# Editing a minibinder against a DUF3168 protein

The target is a DUF3168 domain-containing protein from Aurantimonadaceae, or possibly one domain of it: MIAEPSLALQKAIRRALVTSADVTNLVPARSIIDGMRRPDDFPSIIIGDGQTVNEGLNFSRSMIRVHLDLHTWTKGEALADTKQIVGAVTAALDEEPAVEGVELVDFLLSGTRYLRDPSGEFGHAVVSVEALVEVRT

The starting design is a 66-residue minibinder: WDLDVDLDALTEAERQERYNGFMERYKNAKRSGASREEIREARDAFHEFERRLNAFKARKAREAAQ

The site on the target combines a loop, running from E55 to R61, with strands that carry M63, R65, E103 to D106, L132 and E134. Another loop contributes E96. The binder meets this surface with two helices.

Every structure and binding effect described here comes from prediction, and none from measurement. Each variant is compared with the template, meaning the best design up to that point.

## E50D

Does E50D, in helix 2, strengthen the binder's hold? No, predicted binding gets weaker.

The binder's E50 forms a salt bridge with the target's R65 and rests against its L57. The variant cannot be placed reliably on the target. Aspartate keeps the charge but is one carbon shorter, so reach may matter here.

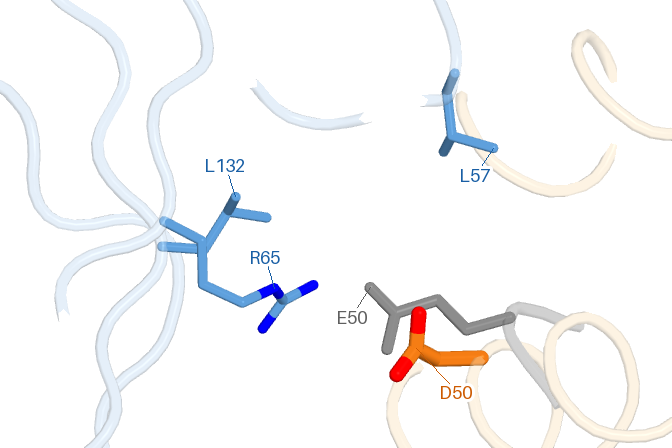
E50D near the target's L57, R65 and L132, with the old side chain in gray, the new one in orange and target residues in blue. In every panel, a dashed line is a polar contact in that particular model; a bond that most other predictions lack is treated as absent in the text.

## K27W

Is K27W, in helix 1, worth pursuing? No, it is predicted to bind far worse.

The binder's K27 pairs with the target's E103 and E134 and lies against V105. Tryptophan puts a bulky, neutral ring beside those acids, probably sacrificing the charge pairing. No dependable binding arrangement emerges.

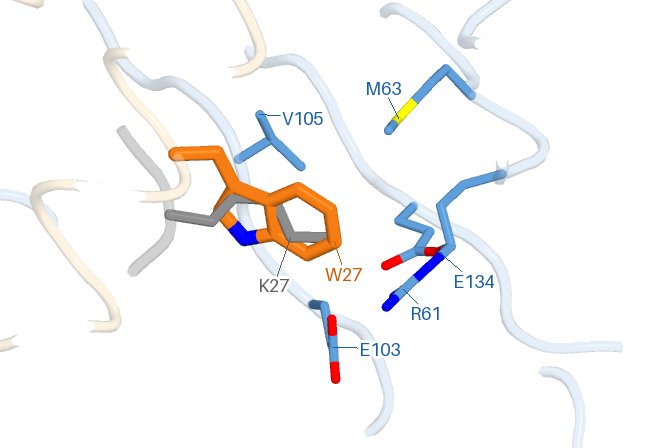
K27W with the target's R61, M63, E103, V105 and E134.

## K27P

Is the K27P variant going to bind worse? Yes, far worse in the prediction.

The binder's placement is again uncertain. Like tryptophan, proline offers no charge to the target's E103 and E134, and it may also distort helix 1.

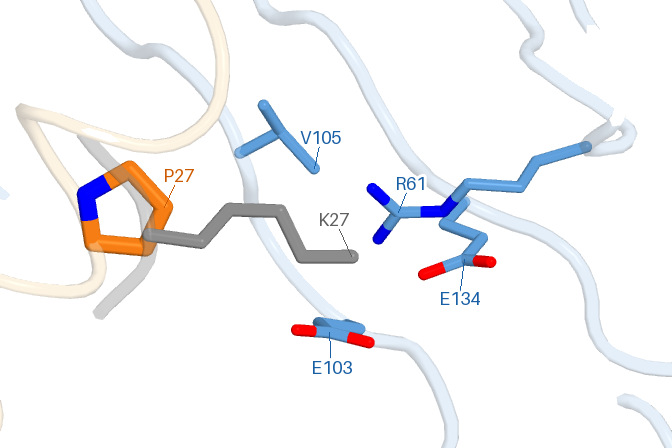
K27P with the target's R61, E103, V105 and E134.

## E24W

Does E24W, in helix 1, lose or gain affinity? It loses predicted affinity.

The binder's E24 makes a salt bridge with the target's R61, while sitting close to the like-charged E134. Tryptophan gives up both the attraction and the repulsion, and the complex is left poorly defined. The attraction seems to count for more.

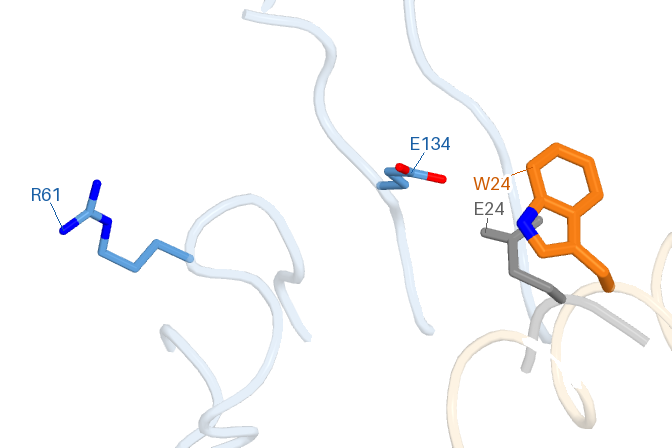
E24W beside the target's R61 and E134.

## E24D

If the template acquires E24D, which way does binding move? Upward, by the prediction.

The shorter D24 keeps the bridge to the target's R61 and no longer sits close to E134, which plausibly relieves repulsion. The binder's Q16 also gains a hydrogen bond to the backbone of the target's S60. E24D joins the template.

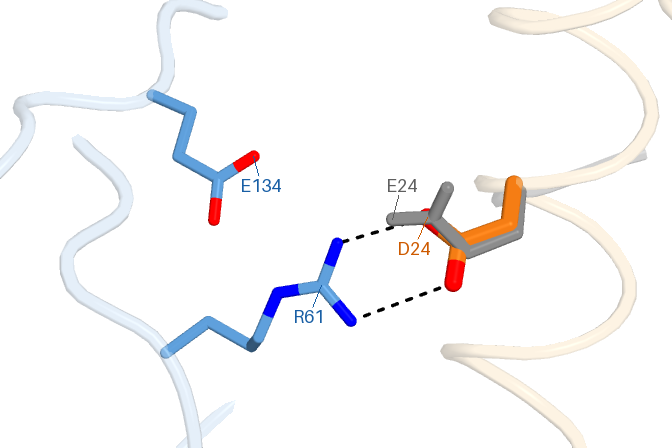
E24D beside the target's R61 and E134.

## E50N

Does E50N tighten the interaction? No, modelled binding weakens.

The neutral N50 only grazes the target's E55 and R65, and the salt bridge is gone. Although the binder's F46 gains contact with the target's D106, its Q16, Y19 and N20 lose contacts with the target loop. Together with E50D, this suggests the position needs both length and negative charge.

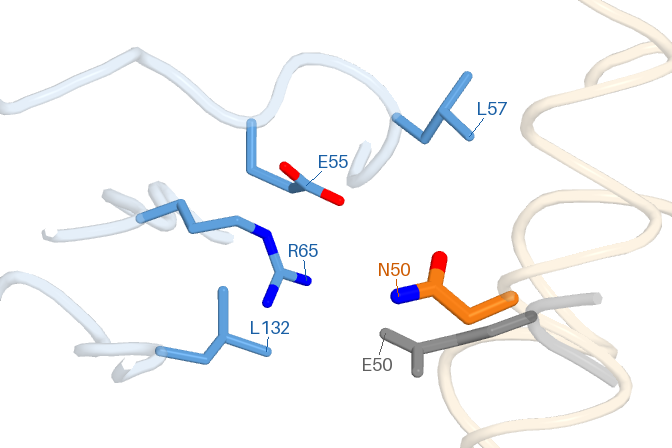
E50N with the target's E55, L57, R65 and L132.

## Q16E

Is Q16E, in helix 1, worth taking further? Not for binding, which is predicted to be about unchanged.

The binder's Q16 hydrogen-bonds to the target backbone at L57, F59 and S60. Glutamate loses the L57 bond but adds another to S60, and still lies against N58 and F59. The binder's Y19 also gains a hydrogen bond to the target's E55. These changes appear to cancel, and Q16 stays.

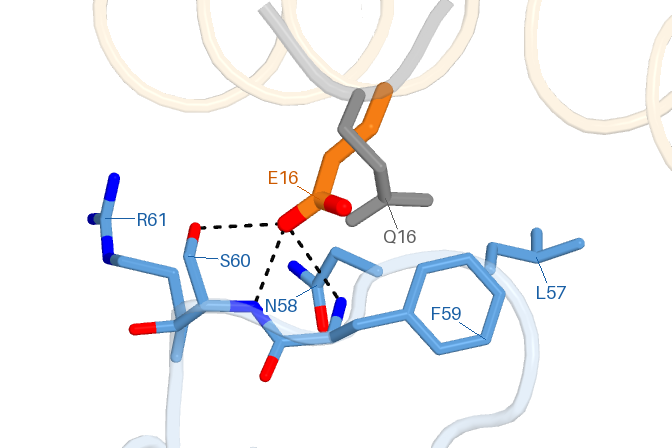
Q16E along the target's L57, N58, F59, S60 and R61.

## D24N

Will the D24N variant bind worse? Yes, it is expected to.

Asparagine is about the size of aspartate but uncharged, and it makes no lasting contact with the target, so the R61 bridge is the likely loss. The binder's Q16 and Y19 also give up loop contacts. A new salt bridge from the binder's R36 to the target's D94 evidently does not compensate.

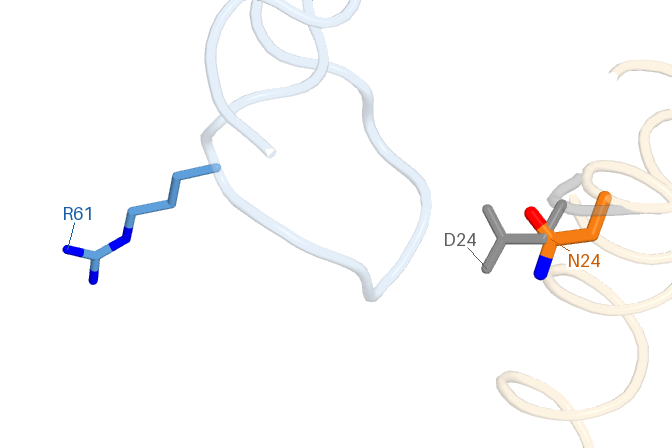
D24N beside the target's R61.

## K30R

Does K30R, in helix 1, lose or gain affinity? Computed affinity falls.

The binder's K30 rests on the target's E96, forms a salt bridge with it and hydrogen-bonds to the V105 backbone. Arginine keeps both bonds and adds one to the L104 backbone, so the contacts don't readily explain the drop. It does stop resting on E96, and the binder's Q16 loses its bond to the target's S60, hinting at a shifted fit.

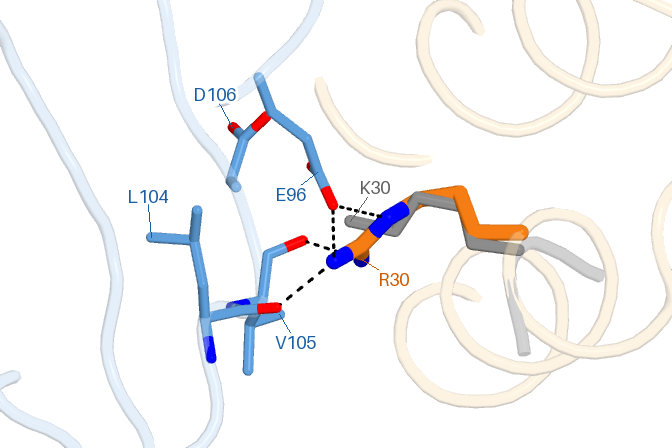
K30R with the target's E96, L104, V105 and D106.

## K30L

Where would binding go with K30L? Sharply downward, the prediction says.

This variant finds no convincing position on the target. Leucine's side chain can neither pair with the target's E96 nor donate a hydrogen bond to the V105 backbone, which may be why it fares worse than arginine.

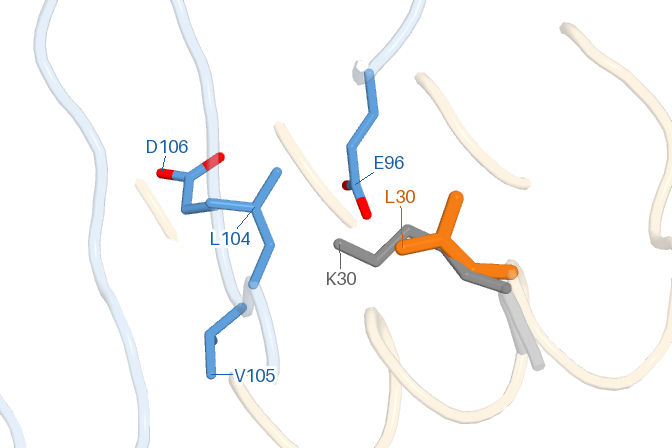
K30L with the target's E96, L104, V105 and D106.

## D24S

Does D24S strengthen the binder's grip? No, predicted binding becomes much weaker.

Serine is short and neutral, so it cannot replace the salt bridge to the target's R61, and how the binder would dock is unclear. Every uncharged residue tried at position 24 falls behind, pointing to a need for an acid.

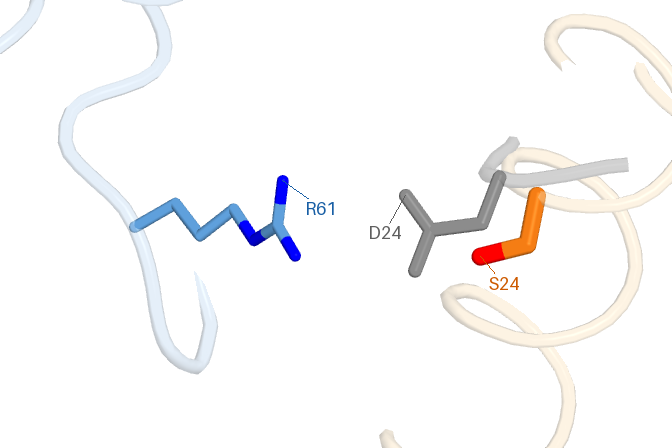
D24S beside the target's R61.

## L53M

Is L53M, in helix 2, worth pursuing? Not for binding, as the predicted strength is about the same.

Leucine and methionine both nestle against the target's L57. Either hydrophobic side chain seems adequate, and the template keeps L53.

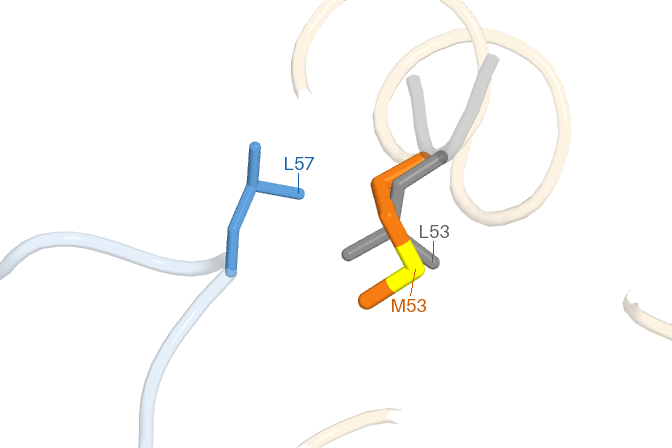
L53M beside the target's L57.

## N20D

Is N20D, in helix 1, going to bind worse? Yes, modelled binding is far worse.

The binder's N20 hydrogen-bonds to the target's N58 and S60. Aspartate has nearly the same shape, but its side chain can only accept hydrogen bonds, whereas an amide can also donate them. That loss, or the added charge, may explain why the variant has no trustworthy placement.

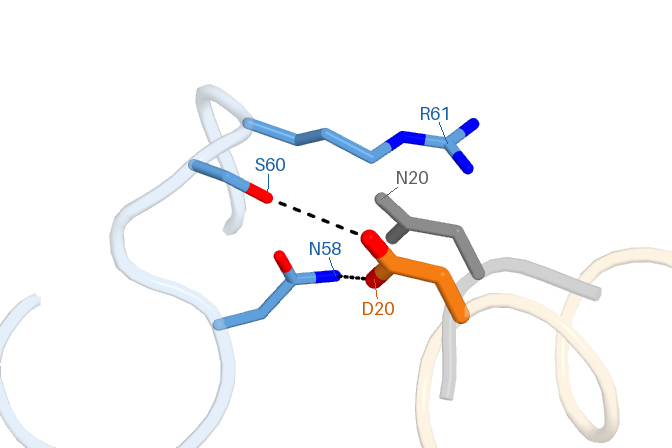
N20D with the target's N58, S60 and R61.

## N54K

Does N54K, in helix 2, lose or gain affinity? It gains predicted affinity.

The binder's N54 simply leans on the target's L57. Lysine keeps that contact and adds a salt bridge to E55, apparently outweighing its closeness to the positive R65. Elsewhere, the binder's E50 is no longer near the target's like-charged D106, while Q16 loses its bond to the target's S60. N54K is carried forward.

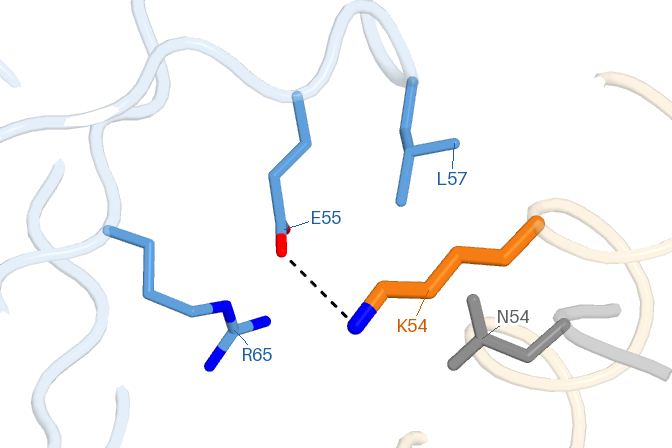
N54K with the target's E55, L57 and R65.

## H47V

If the template takes on H47V, in helix 2, which way does binding move? Upward, according to the prediction.

The binder's H47 touches and hydrogen-bonds to the target's D106, whereas valine makes no persistent target contact. The binder's R43 now packs against D106, so the smaller residue may help by making room for a positively charged partner. H47V enters the template.

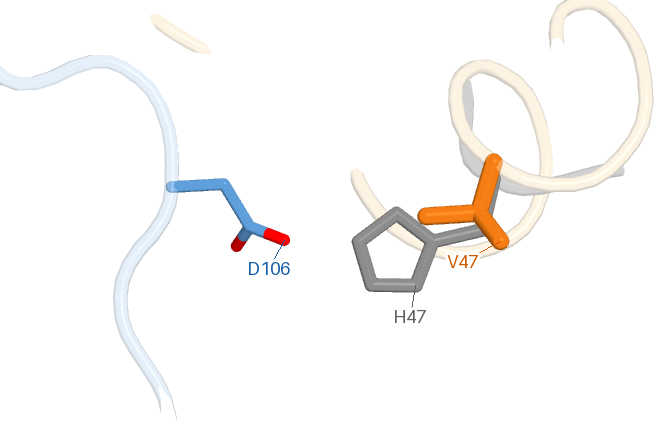
H47V near the target's D106.

## K54N

Does K54N, restoring the original residue, strengthen binding? No, computed binding is much weaker.

Asparagine still touches the target's L57, but the E55 salt bridge disappears, as does the contact between the binder's Y19 and the target's M63. The reversal supports the value of lysine here, now with V47 present.

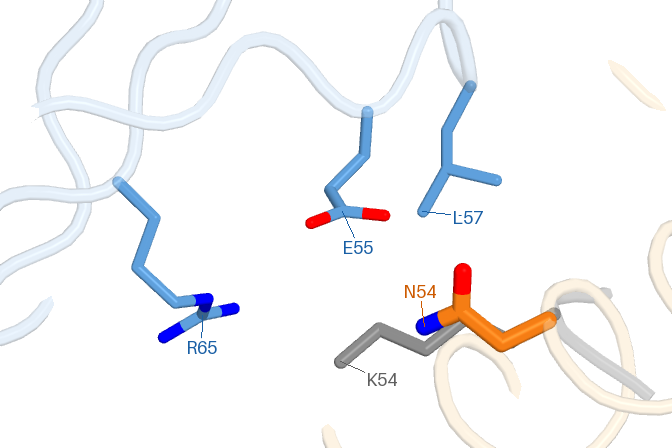
K54N with the target's E55, L57 and R65.

## R43M

Is R43M, in helix 2, worth pursuing? No, it is expected to bind far worse.

The binder's R43 lies against the target's D106 and forms a salt bridge with it. Methionine is long but neutral, and keeps no stable hold on the target. This fits the idea that H47V helps by way of R43.

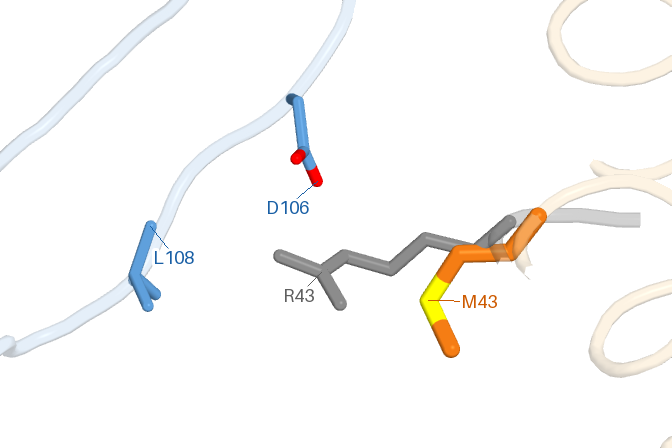
R43M near the target's D106 and L108.

## The final design

The best design carries E24D, H47V and N54K. It is predicted to bind far better than the start, with a confidently modelled interface.

Its sequence is: WDLDVDLDALTEAERQERYNGFMDRYKNAKRSGASREEIREARDAFVEFERRLKAFKARKAREAAQ

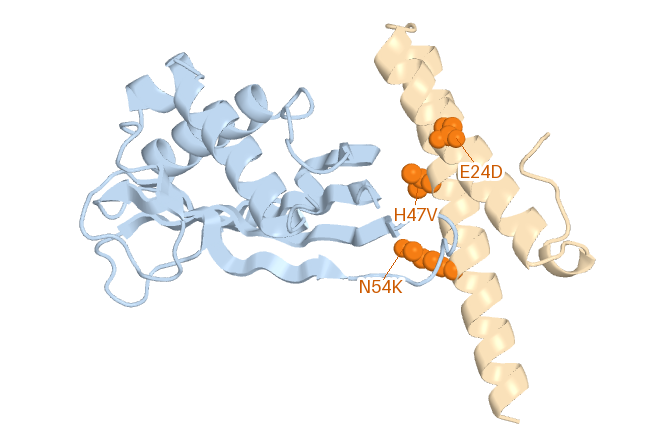
The whole final complex, with the target in pale blue, the binder in pale orange and the side chains that differ from the start as orange spheres.

## What this target wants

The predictions favor charged side chains of the right reach. On helix 1, that means a short acid at 24 for the target's R61, lysine at 27 for E103 and E134, and lysine at 30 for E96 and the V105 backbone. On helix 2, they favor arginine at 43 for the target's D106, glutamate at 50 for R65 and lysine at 54 for E55. Valine is preferred to histidine at 47, perhaps because it leaves room for the binder's R43.

Along the target's loop, the predictions favor asparagine at binder position 20, while accepting glutamine or glutamate at 16 and leucine or methionine at 53. The binder's Y19, M23, Y26 and F46 provide packing in the models, though no edit tests them.

Avoid neutralizing the salt-bridging positions, shortening the binder's E50, swapping its K30 for arginine or putting aspartate at 20. Even a conservative swap can cost predicted affinity on this surface.